# Fitting a nanobody to a charged, loop-rich surface

How does a binder grip a surface whose polar groups are already well satisfied by water? This site is made of loops and short stretches of strand, with acidic and basic side chains set among a few nonpolar ones. Any charge that a binder covers loses water and needs a partner in return.

The target is an SseB protein N-terminal domain-containing protein from [Ruminococcus] lactaris, and the binder is a nanobody of 113 residues. All structures and binding changes here come from computer modelling, and none is measured.

Target sequence: MADYEKAVKEGRLTLPSSDQCSKIAATTFTDAPDGILEIVIPANIIFIEEGTFADLKDVEWYETEPDNPVYVSRDGVLFSEQETCLFAFPAGRTGIYPIPENVVRLAKDAFSESRLFKVIGMKERGMEQTDLPDTLVVE

Starting nanobody: QVQLVESGGGLVQPGRSLRLSCAASGYISKGSQRAWYRQAPGKQRELVASITSETSIIYADSVKGRFTISRDNGKNTVYLQMNSLKPEDTAVYYCNVPTHDYWGQGTQVTVSS

Computed backbone of the complex, before any changes:
């Protein structure tokens, strides 16, 4: 389904932009290669299974088309549920990330494979996830 | 293939300011970490500053409060504003993209009376 050859060469993968494809299953990226740095979510995609991006360890940026009714990108972090759910954090991103104050829920595996040094707001708000990398400081 | 080009170095007196620029050709994602390193003669290369996002910036202790890193993704450029320069800031300054091991050729900064 996805054209990985172009995405690996360019570093950017755009999900299918067809009005007949509105859903992305968790198995979509089972065979995805390394080197995908950016994921673009077109406006027609209104449902992505939680955990779909869990193994994409190189992604540094999630982008949404501006009129996507479900998903939004803020500074390359993917949100859903009117920005109250942090849906996917780009695992290839480093540094320190404070979870926005309006976030009340983390999607399944949102911080999987993360290269962050520190995330702030997960533990103090009772949103701690399991199976996080040993290198990640959770506060 | 990405090329990084530093500019803005030079010879300045102590206490003065310089602004370094690092322009990139080719694809670097908006989420990529960008960094400045420096290497003085006979010393190991050291991190000066890095930026991933507005909320994820790291400075070496020796430059905190004096140096500011910023990025302009529209111009694919990273800046280092260096204020209150001291002779110990004399070095070749390199920009880099740490996760992809891209390095510039460096720009010389010399702080001397």
């Amino acid at each position: 389904m996805a054209d990985y050859e172009k995405a690996v060469k360019e570093g950017r993968l755009t999900l299918p932009s067809s009005d007949q494809c509105s859903k992305i299953a968790a198995t979509t990226f089972t065979d995805a290669p390394d080197g995908i740095l950016e994921i673009v979510i077109p406006a027609n995609i209104i449902f992505i299974e939680e955990g779909t991006f869990a193994d994409l360890k190189d992604v540094e940026w999630y982008e949404t088309e501006p009129d996507n009714p479900v998903y939004v990108s803020r500074d390359g972090v993917l949100f859903s549920e009117q920005e109250t759910c942090l849906f996917a954090f780009p695992a290839g991103r480093t540094g320190i990330y404070p979870i926005p104050e309006n976030v009340v829920r983390l999607a399944k595996d949102a911080f999987s494979e993360s290269r962050l040094f520190k995330v702030i707001g997960m533990k103090e708000r009772g949103m701690e996830q399991t199976d996080l990398p040993d290198t990640l400081v959770v506060e | 293939q990405v090329q990084l080009v530093e500019s803005g170095g030079g010879l300045v007196q102590p206490g003065r300011s310089l602004r370094l620029s690092c322009a990139a050709s080719g694809y670097i994602s908006k989420g990529s970490q960008r960094a400045w390193y420096r290497q003085a003669p006979g010393k190991q290369r050291e991190l000066v500053a890095s930026i991933t996002s507005e909320t994820s910036i790291i400075y070496a202790d020796s430059v905190k409060g004096r140096f500011t890193i910023s990025r302009d993704n529209g111009k694919n450029t990273v800046y280092l504003q260096m204020n209150s320069l001291k002779p110990e800031d004399t070095a070749v300054y390199y920009c880099n993209v740490p996760t992809h091991d891209y390095w510039g050729q460096g720009t010389q900064v010399t702080v001397s009376s």

Residues are numbered sequentially along each chain, without an antibody numbering scheme. Each design edits the best sequence so far, called the reference, and is compared with it.

## 1. S53T/T99R

The first edits add a methyl group in CDR2 and a long, positive side chain in CDR3. The starting nanobody cannot be placed reliably on the target, so the old residues have no contacts to describe.

S53T/T99R on the binder: predicted binding rises, and this design becomes the reference. Binder T53 rests against target D75. Binder R99 forms salt bridges with target D58 and E60, hydrogen-bonds to the backbone of D58, and lies against target R115 despite their like charges. Pairing with two acids plausibly anchors the loop, although the edits cannot be credited separately.

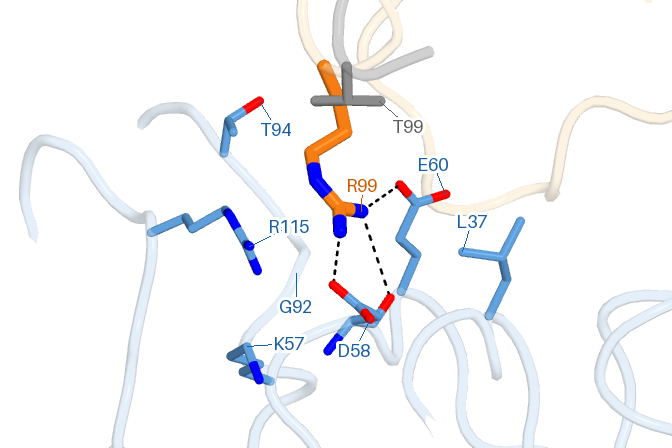
T99R is shown with the old side chain in gray, the new one in orange, and target residues, including D58, E60 and R115, in blue. These views use one predicted model apiece and draw its polar contacts as dashes; a bond that most other predictions lack is treated as absent in the text.

## 2. T52I

Binder T52, in CDR2, lies against target R93. Put simply, T52I is predicted to make this binder hold the target more tightly, and the edit is kept.

I52 contacts the same arginine. Elsewhere, binder Y27 gains contact with target G11, while binder Q33 and S56 lose hydrogen bonds to target T94 and the backbone of I96, respectively. Arginine has a hydrocarbon stem beneath its charged tip, which may suit isoleucine better than threonine.

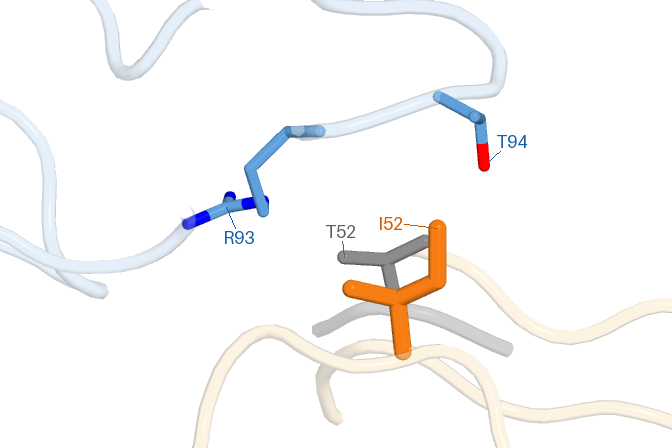
T52I is shown beside target R93 and T94.

## 3. S29G

Binder S29, in CDR1, hydrogen-bonds to target E60. Judged against the reference, S29G confers diminished predicted binding and is dropped.

Glycine makes no lasting contact, and binder Y27 loses its contact with target G11. The likely cost is the missing hydroxyl, perhaps compounded by a more flexible loop.

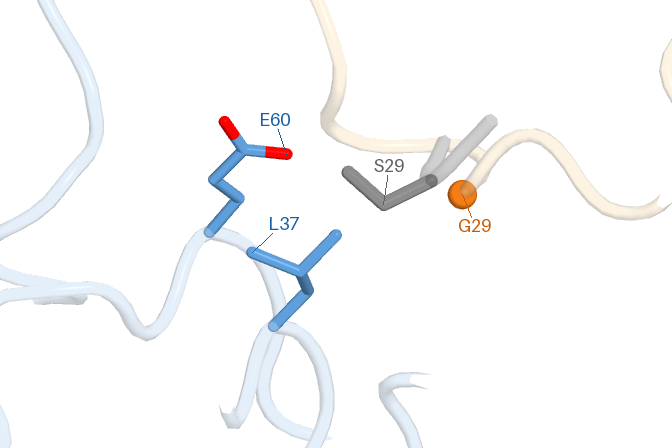
S29G is shown with target L37 and E60.

## 4. K30S

Binder K30, in CDR1, lies against target W61 and forms a salt bridge with target E63. With K30S, computed binding stays about level, and the reference stands.

Serine still touches W61, and binder S32 gains a backbone hydrogen bond to target E60. The salt bridge appears dispensable, perhaps because water competes for it or because the new bond compensates.

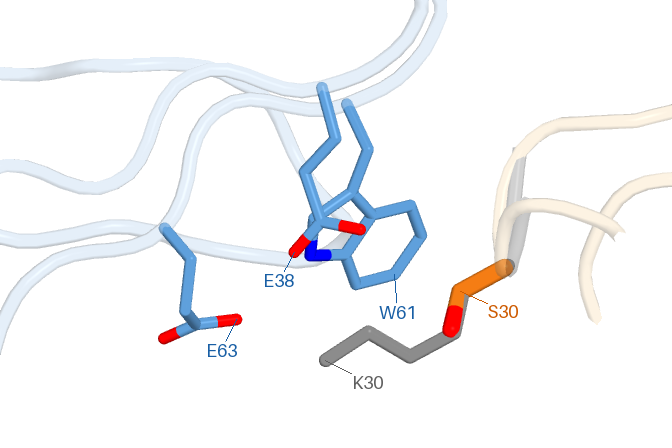
K30S is shown with target E38, W61 and E63.

## 5. S32T/Q33E

In CDR1, binder S32 hydrogen-bonds to target E60, and binder Q33 only grazes target T94. The pair S32T/Q33E is expected to leave the binder holding about as before, and is not adopted.

T32 keeps the hydrogen bond and also presses against E60, while E33 remains at the fringe of T94. Threonine preserves the hydroxyl, which may explain why little changes.

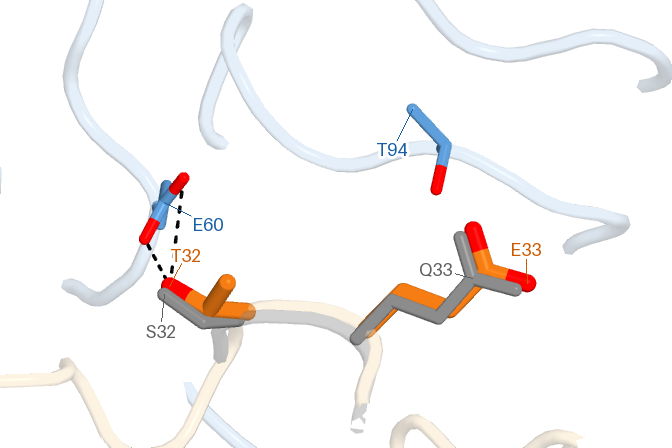
S32T/Q33E is shown with target E60 and T94.

## 6. G31A/S32G

Binder G31, in CDR1, lightly brushes target E60, W61 and R93, and its neighbour S32 bonds to E60. Against the reference, G31A/S32G confers greatly diminished predicted binding and is discarded.

No reliable bound arrangement remains. Alanine may crowd a tight space or disfavor a backbone shape that glycine allows, while the second edit removes a hydroxyl. Either or both could be responsible.

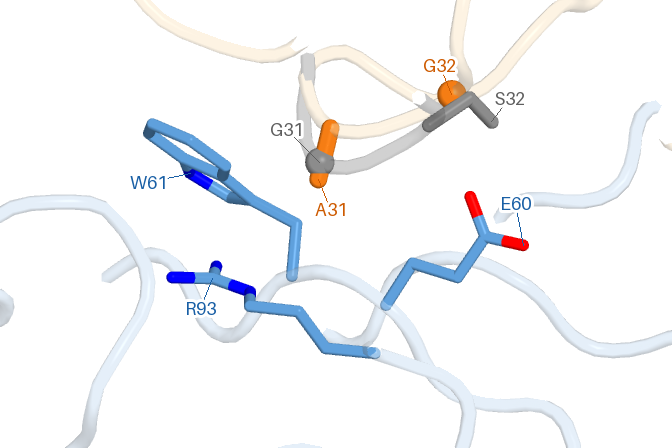
G31A/S32G is shown with target E60, W61 and R93.

## 7. Y27N

Binder Y27, in CDR1, lies against target G11 and L37 and hydrogen-bonds to target E38. With Y27N, predicted binding is roughly flat, so the tyrosine stays.

N27 instead bonds to the backbone of target K9 and E10 and rests against E10. Binder S29 gains contact with target E38, the backbone of binder K30 bonds to that same acid, and binder Q33 regains its bond to target T94. One set of contacts seems to replace another of similar worth.

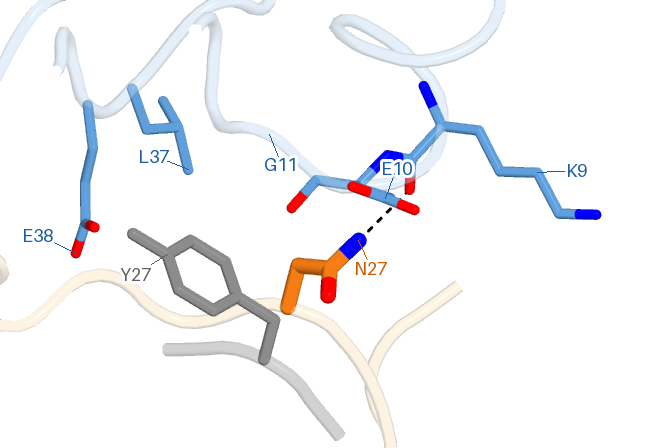
Y27N is shown with target K9, E10, G11, L37 and E38.

## 8. S32N

This edit swaps the hydroxyl of binder S32, a hydrogen-bond partner of target E60, for an amide. Put simply, S32N is predicted to loosen the binder's hold, and it is dropped.

N32 still bonds to E60 and also lies against it, so the contacts do not explain the loss. The larger amide may fit less comfortably than a small alcohol.

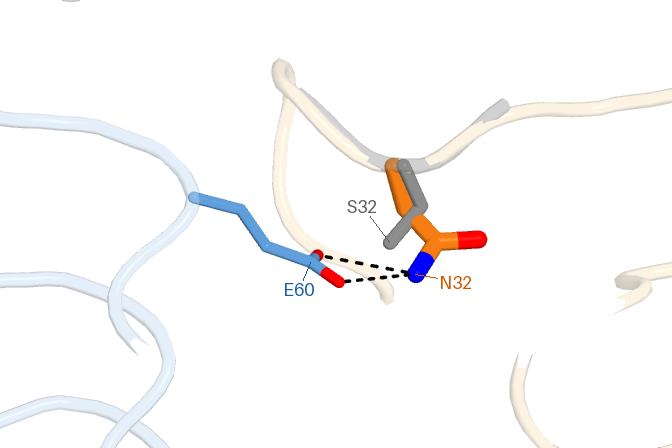
S32N is shown beside target E60.

## 9. I28V/E54P

Neither binder I28 in CDR1 nor binder E54 in CDR2 touches the target consistently. Judged against the reference, I28V/E54P confers essentially no change in modelled binding and is not retained.

The new residues also stay clear of the target, which probably explains why even a proline is tolerated.

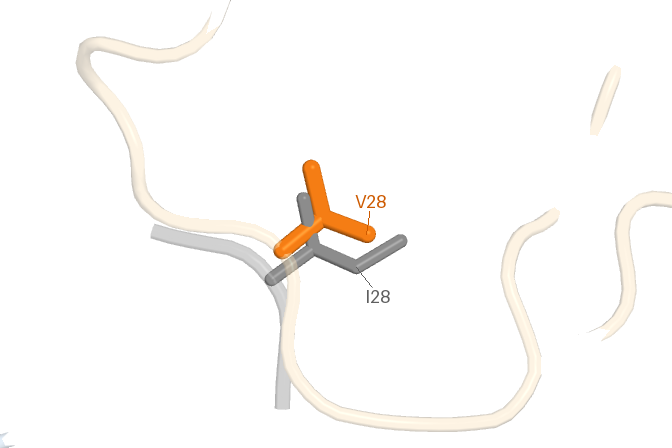
I28V is shown, with no target residue near enough to be drawn.

## 10. K30L/S32G

Binder K30 contacts target W61 and E63, while binder S32 bonds to target E60. With K30L/S32G, predicted binding falls, and the reference is unchanged.

L30 still lies against W61, and the backbones of L30 and G32 bond to target E38 and E60, respectively. Binder S29 gains contact with target L37. Since design 4 tolerates losing the salt bridge, the missing hydroxyl at position 32 is a reasonable suspect, but leucine may contribute. A bound arrangement survives with G32 here, hinting that G31A matters in design 6.

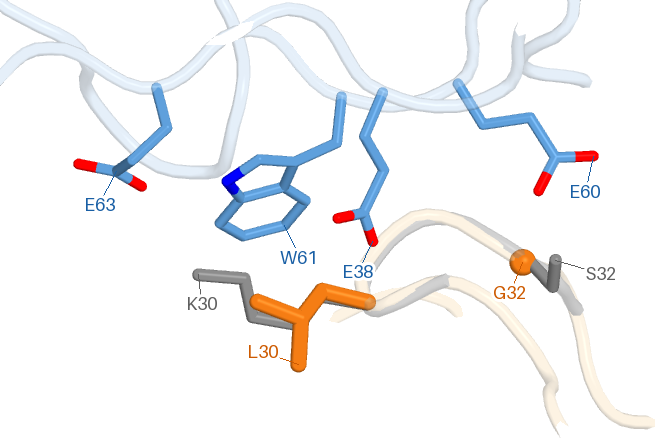
K30L/S32G is shown with target E38, E60, W61 and E63.

## 11. G31W/R99L

Binder G31 sits lightly against target E60, W61 and R93. Binder R99 pairs with target D58 and E60, next to target R115. The pair G31W/R99L is predicted to make the binder hold far less tightly, and is discarded.

The complex can no longer be modelled with confidence. Tryptophan may not fit where glycine sits, and leucine cannot form salt bridges, but these effects cannot be separated.

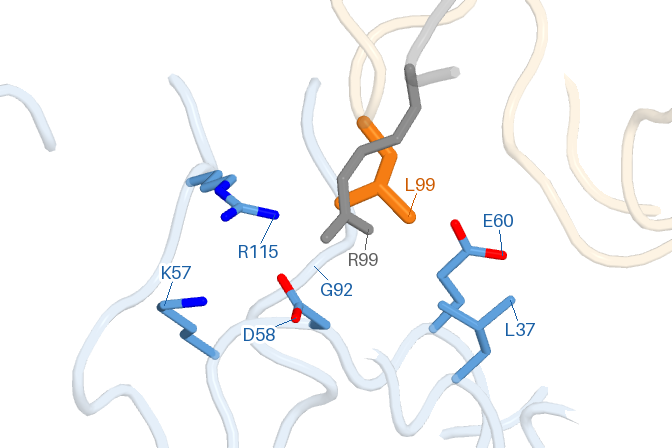
R99L is shown among target residues including D58, E60 and R115.

## 12. I28V/Q33E/T55S

Binder I28 has no persistent target contact, Q33 skims target T94, and T55, in CDR2, skims target D75. Compared with the reference, I28V/Q33E/T55S confers improved predicted binding, and all three edits are carried forward.

The contacts are essentially unchanged and do not explain the gain. I28V and Q33E each appear earlier in neutral pairs, but that does not isolate T55S, because the combination may matter.

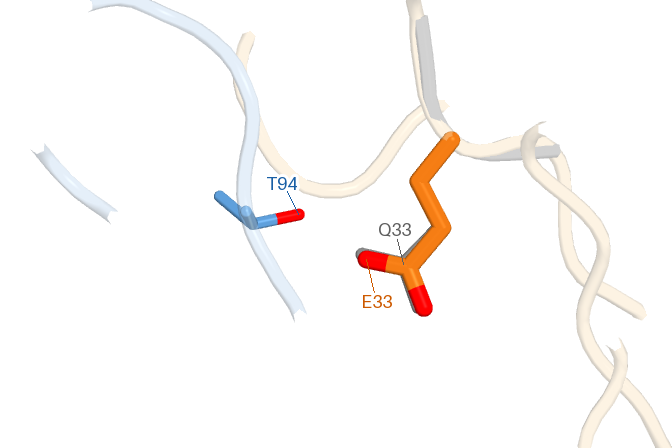
Q33E is shown beside target T94.

## 13. I52Y/R99W

Binder I52 lies against target R93, and binder R99 makes its salt bridges with target D58 and E60. With I52Y/R99W, computed binding drops sharply, and neither edit is kept.

Again no dependable placement emerges. Two large rings may crowd the interface. Designs 11 and 13 both remove R99, which suggests that its charge matters, although each includes a second edit.

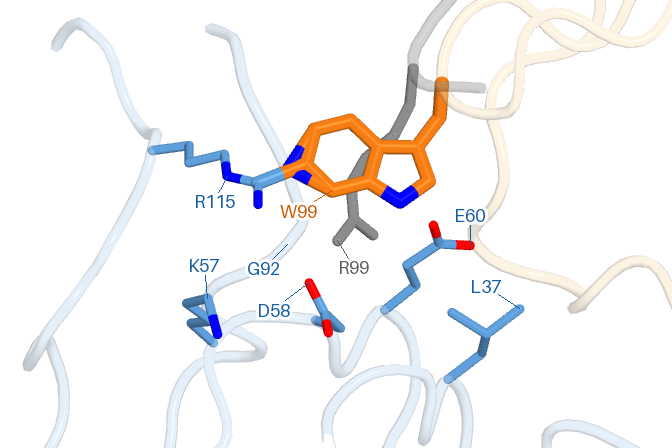
R99W is shown among target residues including L37, D58, E60 and R115.

## 14. S32T/H100G

Binder S32 now bonds to target E60 through both backbone and side chain. Binder H100, in CDR3, also bonds to E60 and lies against target L37. Put simply, S32T/H100G is predicted to tighten the binder's hold, and this design becomes the reference.

T32 keeps both bonds, whereas G100 has no lasting target contact. Binder Y27 trades its contacts with target G11 and E38 for contact with target G35, including a bond to its backbone. Binder S29 gains contact with L37, and binder R99 loses its bond to the backbone of target D58. Removing histidine may give CDR1 room to settle, though threonine could share the credit.

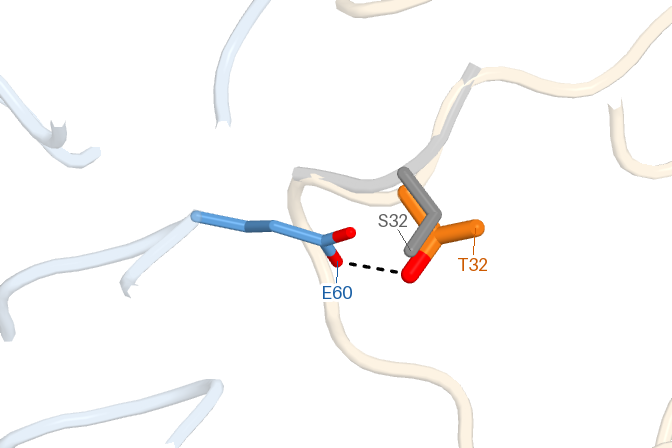
S32T is shown beside target E60.

## 15. Y27F

Binder Y27 now lies against target G35 and L37 and bonds to the backbone of G35. Judged against the reference, Y27F confers about the same predicted binding and is not adopted.

F27 loses the hydrogen bond and rests against target E10, G11, L37 and E38. Binder S29 gains contact with target E38 and E60, and the backbone of binder K30 bonds to E38. As with asparagine, the loop seems able to compensate.

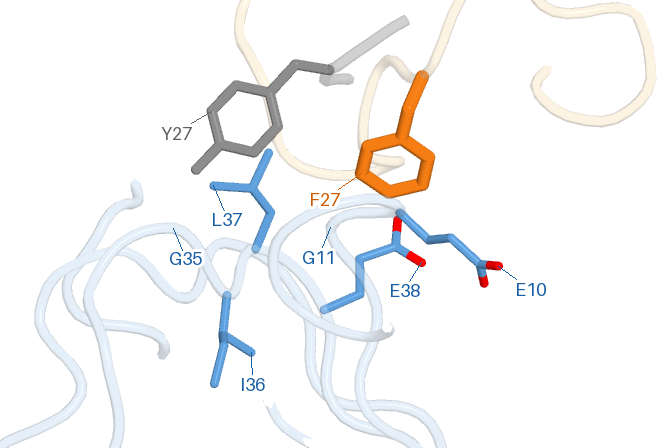
Y27F is shown with target residues including E10, G11, G35, L37 and E38.

## 16. K30R/T32S

Binder K30 lies against target W61 and pairs with target E63, while binder T32 bonds twice to target E60. With K30R/T32S, predicted binding falls, and the reference stands.

R30 forms salt bridges with target E38 and E63 and still touches W61, while S32 keeps both bonds. Binder Y27 returns from target G35 to G11 and E38, and binder R99 regains its bond to the backbone of target D58. This partly undoes the rearrangement of design 14, which may outweigh the extra salt bridge, but neither edit is isolated.

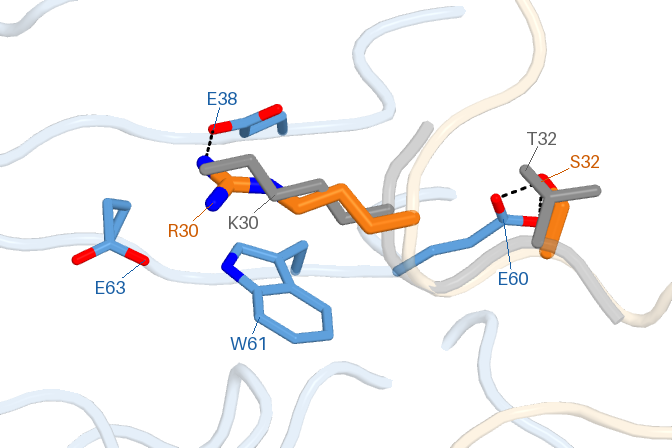
K30R/T32S is shown with target E38, E60, W61 and E63.

## What this target wants from a binder

The best design overall is design 14, which carries I28V/S32T/Q33E/T52I/S53T/T55S/T99R/H100G. It is predicted to bind far better than the start, with moderate confidence in the modelled interface.

Final nanobody: QVQLVESGGGLVQPGRSLRLSCAASGYVSKGTERAWYRQAPGKQRELVASIITESSIIYADSVKGRFTISRDNGKNTVYLQMNSLKPEDTAVYYCNVPRGDYWGQGTQVTVSS

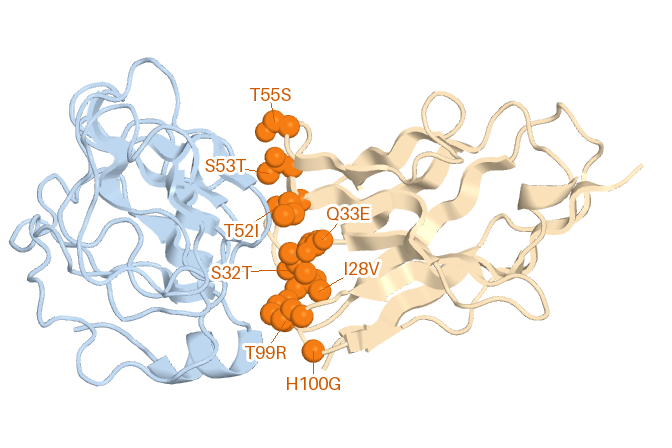
The whole final complex is shown with the target in pale blue, the binder in pale orange, and side chains that differ from the start as orange spheres.

The predictions favor surrounding target E60 with partners: small hydroxyl-bearing side chains at binder positions 29 and 32, and arginine at 99, which also rests against target L37. In CDR2, they favor nonpolar isoleucine at 52 against target R93. Binder T53 meets target D75 and binder E33 hydrogen-bonds to target T94, though neither is tested alone.

Binder positions 27 and 30 allow more choice. Tyrosine, phenylalanine and asparagine fare alike at 27, and serine can replace lysine at 30 beside target W61. Glycine at binder position 100 is part of a favored pair, despite giving up contacts.

The predictions disfavor glycine at binder position 29 and asparagine at 32. On the weaker evidence of paired edits, they also argue against enlarging binder G31, replacing R99 with a nonpolar residue, or placing glycine at 32. An extra contact or salt bridge does not by itself mean better predicted binding.